Substitutions in a minibinder for actin maturation protease

The target is actin maturation protease from Cucujiformia, possibly a single domain of it. Its site combines a partly hydrophobic helical face with largely polar strands and loops.

Target sequence: MNFTWAEKYPEVHKMCTLFTLTELSNPLKYSYKSLPAFLQDGPQCGLVALAIYSGNPSTASVQSLLQTAKNEGFTNNGEMFSVQNMATLAQLSLKSTCVQVYSGLLNTKEIKELLLNGANLLVPYDTDKNNSPGLLNGHKAHWAIISGAVETESDFYIIARHGKAVNVAIWKLSDLSQSNAQLNEVGTYQKQPNINFKLPQGGIQGDMGLKL

Starting minibinder, 64 residues: FSYKPKEFDDEEKKIIEDAEKFRKEKGLTPIEFLKWLRKNEDDEGEYNKIFETYISYLLNLQSE

Folding the sequences together gives this model.
Amino acid sequence: MNFTWAEKYPEVHKMCTLFTLTELSNPLKYSYKSLPAFLQDGPQCGLVALAIYSGNPSTASVQSLLQTAKNEGFTNNGEMFSVQNMATLAQLSLKSTCVQVYSGLLNTKEIKELLLNGANLLVPYDTDKNNSPGLLNGHKAHWAIISGAVETESDFYIIARHGKAVNVAIWKLSDLSQSNAQLNEVGTYQKQPNINFKLPQGGIQGDMGLKL
Amino acid sequence: FSYKPKEFDDEEKKIIEDAEKFRKEKGLTPIEFLKWLRKNEDDEGEYNKIFETYISYLLNLQSE
Repeated sequence: MNFTWAEKYPEVHKMCTLFTLTELSNPLKYSYKSLPAFLQDGPQCGLVALAIYSGNPSTASVQSLLQTAKNEGFTNNGEMFSVQNMATLAQLSLKSTCVQVYSGLLNTKEIKELLLNGANLLVPYDTDKNNSPGLLNGHKAHWAIISGAVETESDFYIIARHGKAVNVAIWKLSDLSQSNAQLNEVGTYQKQPNINFKLPQGGIQGDMGLKL
Repeated sequence: FSYKPKEFDDEEKKIIEDAEKFRKEKGLTPIEFLKWLRKNEDDEGEYNKIFETYISYLLNLQSE
């Protein structure tokens, strides 16, 4: 087991080797762009994922994103519960003008083709205790930036970064898609009187993510 | 081209030292230990820094 396809991407190759990810040993197709790691401090997962995409994340760049998001009225503390607001933030904060909001299910031929062609997707999902996609009705909403994809005979995988890990995440697109599709509510901690989060109507449902 | 091993600060070195002691006392392989951390993770994610630091440690060893 040597994962030859990933040898030029050390951060991917080493994770495949360390965890003996045999399902990824012989891909039919793949695409990958390296992005830097950055760990979040506090409830800023969307801002951190966007900063990671920008290619030079730092405490200062995350604080700049936070200030812009506050000025636009999108957040009070760094929380982002709207794909449309995240798209506007990306348009304001990045020099790129090619931000596109996608709706519907992630696990589609269209999305697979975009990812295999090198698109980056910024996607909300529910995180479980393992920092992996979960099904918590939106109560543990988190954001990840997808910068790679691997198609195998049996399944389709994505490679992402998020603010809770320094090493790449490798997930089945189907698992991420199921998590993304059920963000119907926000967590109960938003009801605390000393923490005034900007809450969406009905969670993040209806918007899938954004292409960057 | 080449992977650059992560340099660990004093807190991370302490985490690795304690993790290796715990893993050996429990008789776990490194991968079994990572699975143990995830299985025993709490709602606050208390073990996440240990988990991620230990992965980076193993990745450094893999490069030698």

The target's helical face presents Lys14, Leu18 and Phe19, while its polar region includes Lys129 to Asn131 and Lys164 to Asn167. None of these binders has been made or assayed, so every structure and outcome is a computed prediction. Each trial substitutes binder residues in the working design, the best variant so far, and only an improvement is carried forward.

Trial 1. Problem: Histidine goes in place of Asp42, which grazes target Lys129, and lysine in place of Ser56, which grazes target Val166 and Asn167. Is the predicted binding tighter or looser? Solution: Looser. The variant has no reliable modelled pose, so contacts cannot explain the loss.

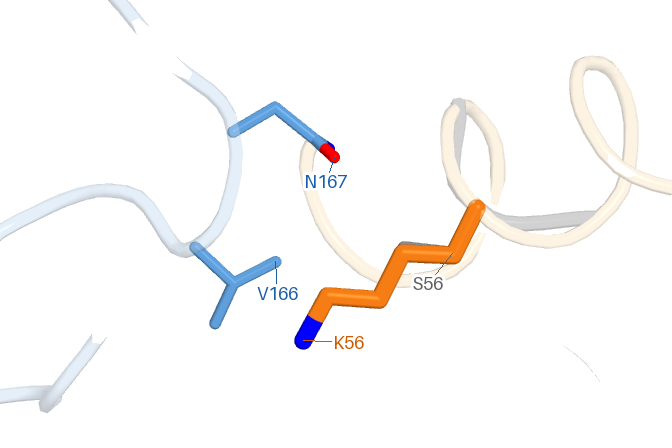
Lysine (orange) in place of Ser56 (gray), laid onto the earlier design's pose beside target Val166 and Asn167 (blue). Only one of the repeated predictions is pictured each time, with dashes for its possible hydrogen bonds; the text goes by what most predictions agree on, which may be fewer bonds.

Trial 2. Problem: Glutamate replaces Asp43, salt-bridged to target Lys129; phenylalanine replaces Ile55, against target Phe19; and isoleucine replaces Leu59, against target Lys14 and Leu18. Does predicted recognition improve? Solution: No, it worsens, and the binder's placement is uncertain. Each substitution preserves charge or hydrophobicity, so shape may be the difficulty.

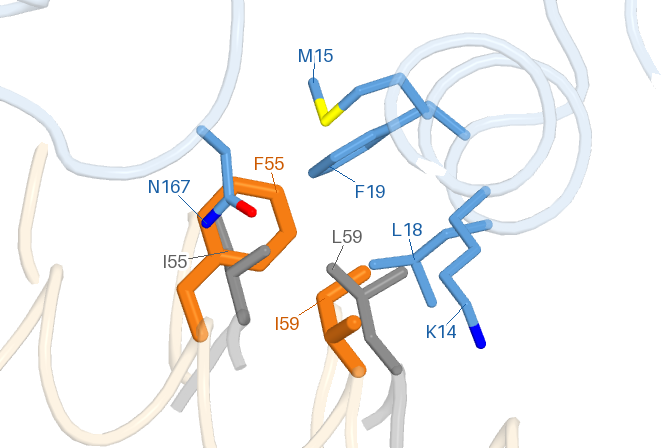
Phenylalanine and isoleucine in place of Ile55 and Leu59, with target Lys14, Leu18 and Phe19.

Trial 3. Problem: Binder Glu52 rests on target Ala165, and binder Leu59 on the helical face. With lysine and arginine in their respective places, how well is the design expected to bind? Solution: Probably less well. No dependable pose emerges, though added positive charge may suit this lysine-bearing site poorly.

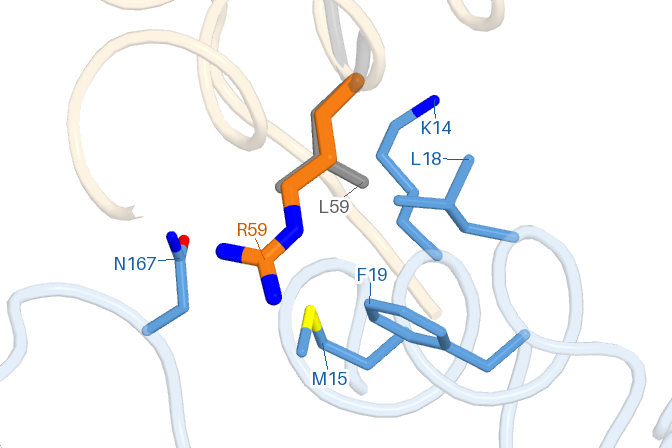
Arginine in place of Leu59, laid onto the earlier design's pose beside target Lys14, Met15 and Leu18.

Trial 4. Problem: Arginine replaces Asp43, alanine replaces Glu52 and phenylalanine replaces Leu58, altering the partners of target Lys129, Ala165 and Leu18. True or false: predicted binding falls below the working design's. Solution: True. The new contacts are unresolved, but reversing a salt bridge's charge could contribute.

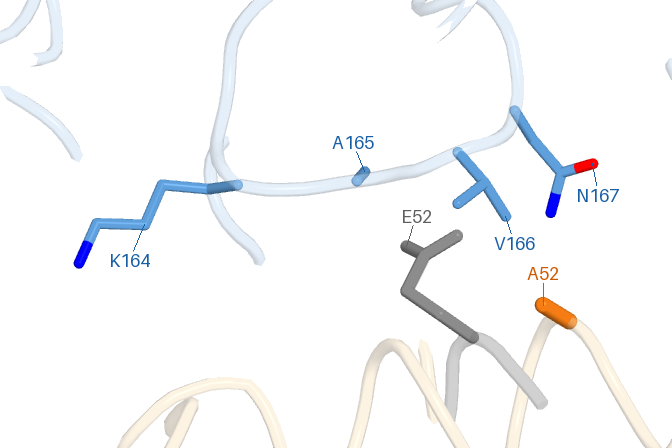
Alanine in place of Glu52, with target Lys164 through Asn167.

Trial 5. Problem: Leucine goes in place of Phe1, which brushes target Pro10, and serine in place of Leu59, against target Lys14 and Leu18. Is this a stronger or weaker candidate? Solution: Weaker, the prediction suggests. The pose is uncertain, but small, polar serine may cover the helical face poorly.

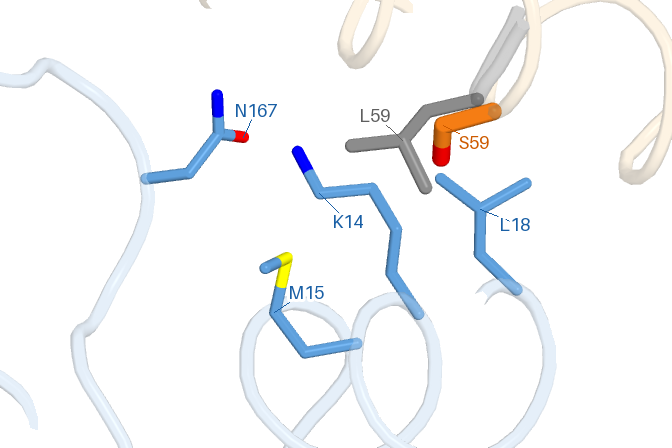
Serine in place of Leu59, with target Lys14, Met15 and Leu18.

Trial 6. Problem: Leucine goes in place of Arg38, which lies against target Asn130, and arginine in place of Phe51, which has no lasting target contact. Is this predicted to strengthen or weaken binding? Solution: To strengthen it greatly, and both substitutions enter the working design. Both new residues nestle against target Asn130 and hydrogen-bond to it, Leu38 through its backbone. Binder Phe1 and Tyr3 gain contacts, while binder Ile31 leaves target Leu18. Satisfying the asparagine's amide plausibly helps, though neither substitution can take sole credit.

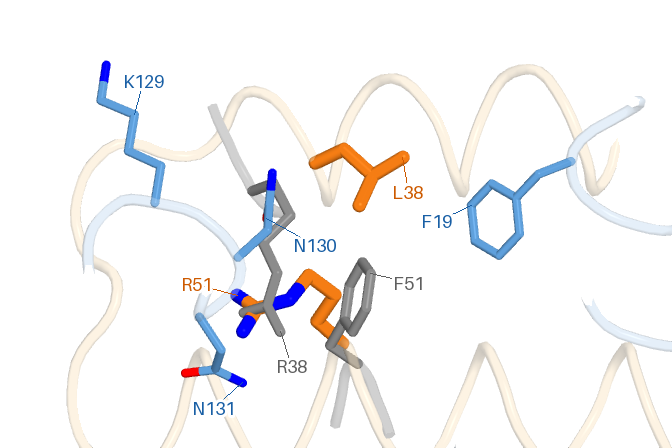
Leucine and arginine in place of Arg38 and Phe51, with target Phe19, Asn130 and Asn131.

Trial 7. Problem: Lysine replaces Pro5, which has no regular target partner, and tyrosine replaces Leu38, bonded to target Asn130. Is the modelled binding tighter or looser? Solution: Much looser. Tyr38 still touches that asparagine but lacks the backbone hydrogen bond. Binder Leu34 loses target Leu18, and binder Phe1 shifts from target Ser34 and Pro36 to Pro10. The bulky ring may disturb the fit.

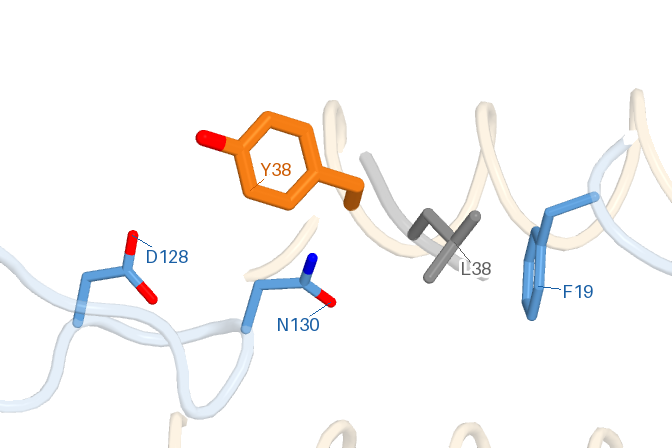
Tyrosine in place of Leu38, with target Phe19, Asp128 and Asn130.

Trial 8. Problem: Asparagine replaces Phe1, which lies along target Ser34 to Pro36, and serine replaces Leu59, which now contacts target Lys14, Met15, Leu18 and Asn167. Does predicted recognition improve? Solution: No, it worsens sharply, leaving no trustworthy pose. Losing hydrophobic packing is a plausible cause, as in trial 5.

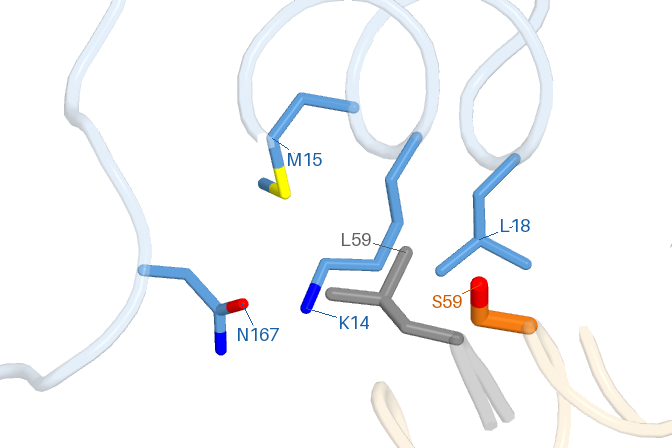
Serine in place of Leu59, with target Lys14, Met15, Leu18 and Asn167.

Trial 9. Problem: Starting from those same contacts, glycine goes in place of Phe1 and methionine in place of Leu59. How well is the design expected to bind? Solution: Probably better, and both substitutions are kept. Gly1 makes no lasting contact, and binder Glu41 leaves target Lys129. Met59 retains a backbone hydrogen bond to target Lys14 and packing against Lys14, Met15 and Leu18. The terminal ring appears dispensable, but the contacts do not explain the gain.

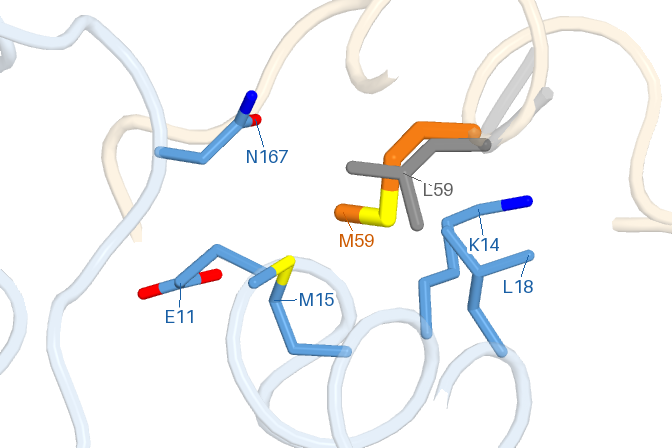
Methionine in place of Leu59, with target Lys14, Met15 and Leu18.

Trial 10. Problem: Methionine replaces Leu38, against target Asn130, and phenylalanine replaces Leu58, against target Leu18. True or false: predicted binding no longer matches the working design's. Solution: True, it is far weaker. The binder cannot be placed reliably; perhaps one or both positions lack room for a longer or bulkier side chain.

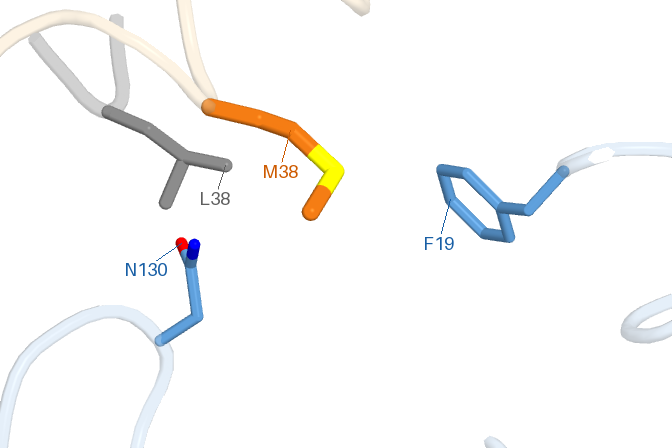
Methionine in place of Leu38, with target Phe19 and Asn130.

Trial 11. Problem: Aspartate replaces Ser2, which has no stable target contact; tryptophan replaces Ile55, against target Phe19; and histidine replaces Met59, on the helical face. Is this a stronger or weaker candidate? Solution: Far weaker, by prediction. With no credible pose, crowding by tryptophan and poor packing by polar histidine remain guesses.

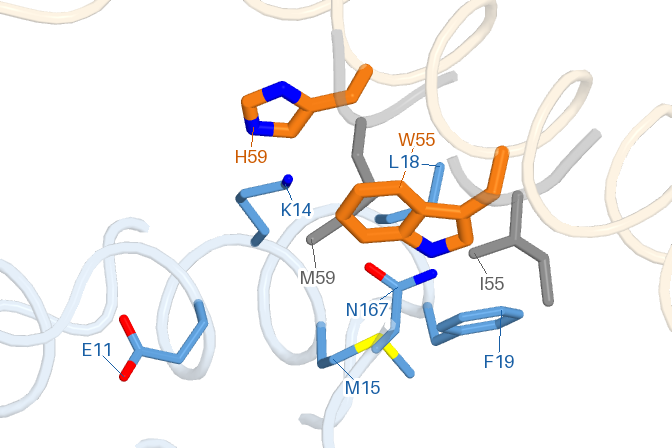
Tryptophan and histidine in place of Ile55 and Met59, with target Lys14, Met15, Leu18 and Phe19.

Trial 12. Problem: Asparagine replaces Arg51, hydrogen-bonded to target Asn130, and threonine replaces Glu52, against target Ala165. Is this predicted to strengthen or weaken binding? Solution: To weaken it. Asn51 only skims its partner. Thr52 keeps its packing and bonds to target Asn167 and the Val166 backbone, but binder Asn48 and Ser56 lose their bonds to target Lys164 and Asn167, respectively. The new hydrogen bonds may displace more useful ones.

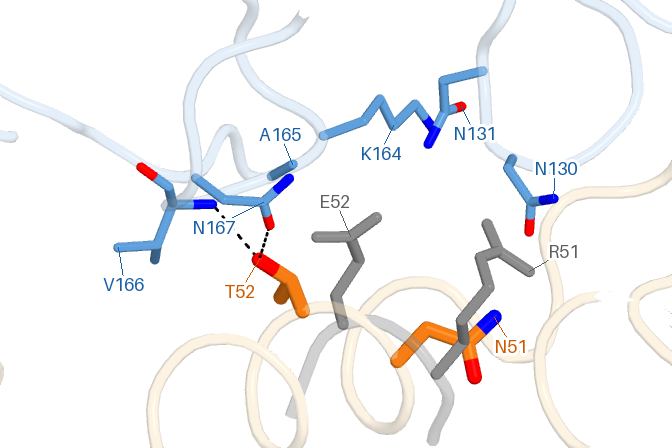
Asparagine and threonine in place of Arg51 and Glu52, with target Asn130 and Lys164 through Asn167.

Trial 13. Problem: Glutamine goes in place of Gly1, which lacks a target partner, and asparagine again in place of Arg51, bonded to target Asn130. Is the variant tighter or looser? Solution: Neither; predicted affinity is about the same, and the working design stays. Both new residues merely brush the target, while binder Leu38 gains target Phe19 and binder Glu41 gains target Asn130. Arginine's hydrogen bond thus seems replaceable, which points toward threonine as the liability in trial 12.

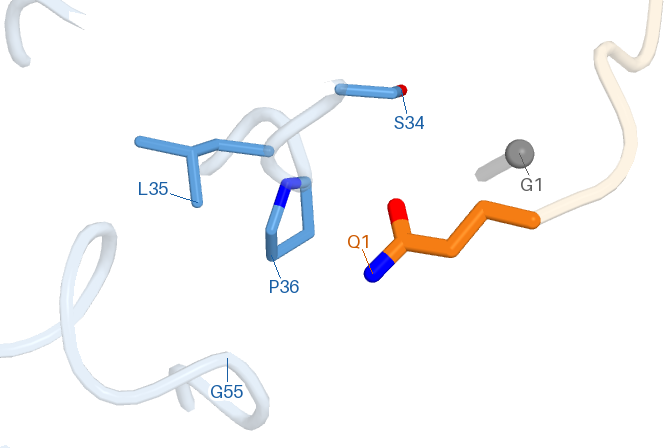
Glutamine in place of Gly1, with target Ser34, Leu35, Pro36 and Gly55.

Trial 14. Problem: Histidine replaces Leu38, against target Asn130, and glutamine replaces Ile55, against target Phe19. Does modelled recognition improve? Solution: No, it worsens greatly. Both new residues keep those partners, and His38 even adds hydrogen bonds to the asparagine. Burying polar groups where hydrophobic ones sat may cost more than those bonds repay.

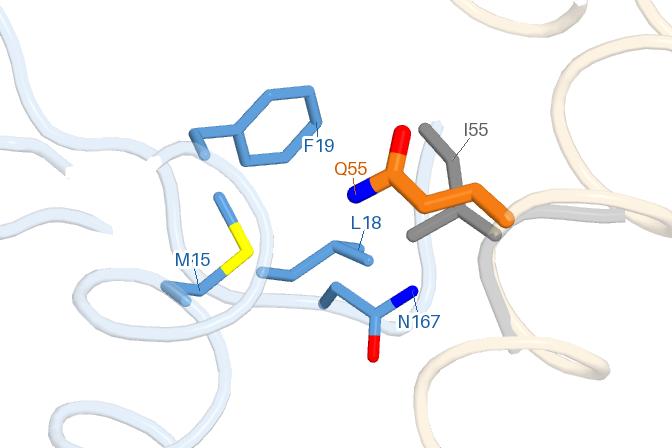
Glutamine in place of Ile55, with target Met15, Leu18 and Phe19.

Trial 15. Problem: Tyrosine replaces Ser2, which has no target partner; threonine replaces Arg51, bonded to target Asn130; and tyrosine replaces Gln62, bonded twice to target Lys14. How well is the design expected to bind? Solution: Probably much less well. Tyr2 and Thr51 hold no lasting contact, and Tyr62 lies against target Lys14 and Thr17 without hydrogen bonds. Binder Asn48 also loses its bonds to target Asn131 and Lys164. These losses seem to outweigh new backbone bonds from binder Gly45 and Glu46.

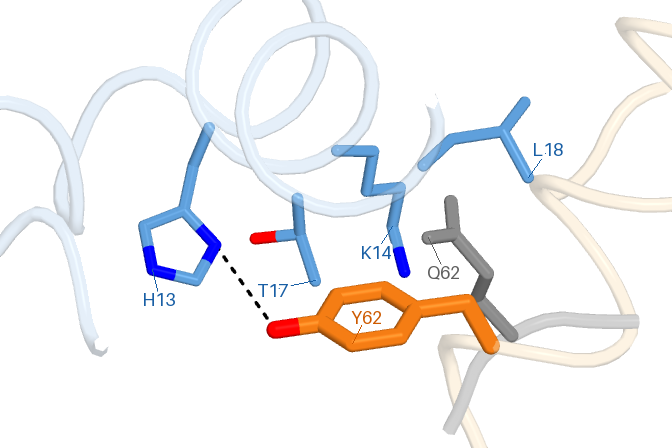
Tyrosine in place of Gln62, with target Lys14 and Thr17.

Trial 16. Problem: Leucine replaces Asn48, bonded to target Asn131 and Lys164; glutamine replaces Ser56, bonded to target Asn167; and isoleucine replaces Met59, on the helical face. True or false: predicted binding falls below the working design's. Solution: True, by a wide margin. Leu48 simply rests on target Lys164, Gln56 makes only glancing contacts, and Ile59 keeps only target Lys14. Binder Arg51 switches from target Asn130 to Asn131. Dismantling the hydrogen-bond network probably contributes, despite a new salt bridge from binder Asp43 to target Lys164.

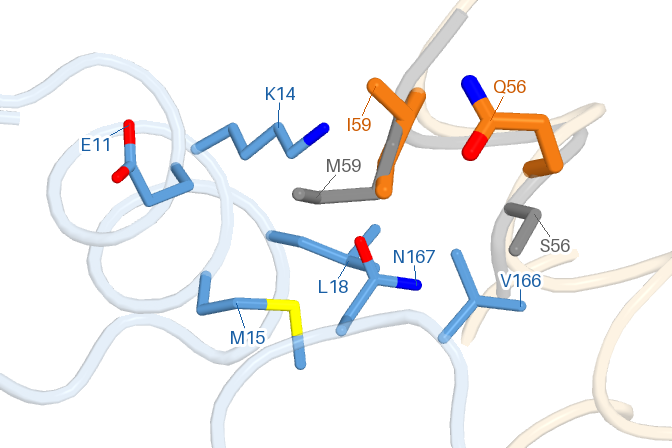
Glutamine and isoleucine in place of Ser56 and Met59, with target Lys14, Leu18 and Asn167.

Trial 17. Problem: Aspartate replaces Gly45 and histidine replaces Tyr47, neither position having a regular target partner, while valine replaces Met59, against target Lys14, Met15 and Leu18. Is this a stronger or weaker candidate? Solution: Stronger, the prediction suggests, and all three are kept. Asp45 grazes target Lys164, His47 has no lasting contact, and Val59 touches only target Lys14. However, binder Ile55 reaches target Met15, binder Leu38 reaches target Phe19, and binder Asp43 forms a salt bridge with target Lys140. These indirect gains may explain the improvement, though no substitution is isolated.

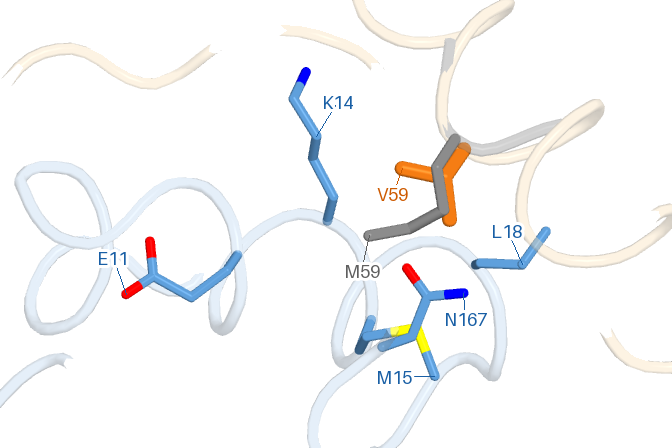
Valine in place of Met59, with target Lys14, Met15 and Leu18.

The best design overall comes from trial 17 and is predicted to bind far better than the start. It carries Gly1, Leu38, Asp45, His47, Arg51 and Val59, and its interface is modelled with confidence.

Final sequence: GSYKPKEFDDEEKKIIEDAEKFRKEKGLTPIEFLKWLLKNEDDEDEHNKIRETYISYLVNLQSE

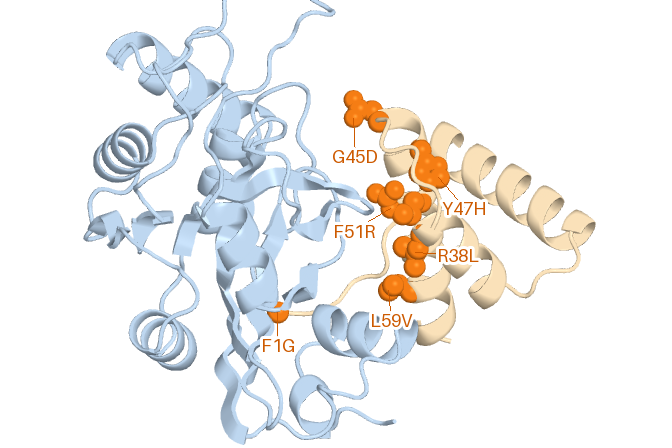
The final complex, with the target pale blue, the binder pale orange and side chains that differ from the start as orange spheres.

What, then, does this target want? On its helical face, the predictions favor moderately sized aliphatic side chains: binder Leu34, Leu38, Ile55 and Leu58 together cover target Met15, Leu18 and Phe19. Binder Tyr3, Val59 and Gln62 surround target Lys14, the glutamine bonding to its backbone. Binder position 59 accepts leucine, methionine or valine; isoleucine appears only in weaker variants, but always with other substitutions.

In the polar region, the predictions favor well-placed hydrogen-bond partners: binder Asn48 for target Asn131 and the Lys164 backbone, binder Glu52 for target Asn131, and binder Ser56 for target Asn167. Binder Leu38 and Arg51 engage target Asn130, although asparagine seems tolerable at 51, and acidic binder Asp43 pairs with target Lys140.

The predictions disfavor variants with rings at binder positions 38, 55 or 58, polar residues at 55 or 59, or broken hydrogen bonds at 48. Because every trial combines substitutions, each of these preferences remains an inference.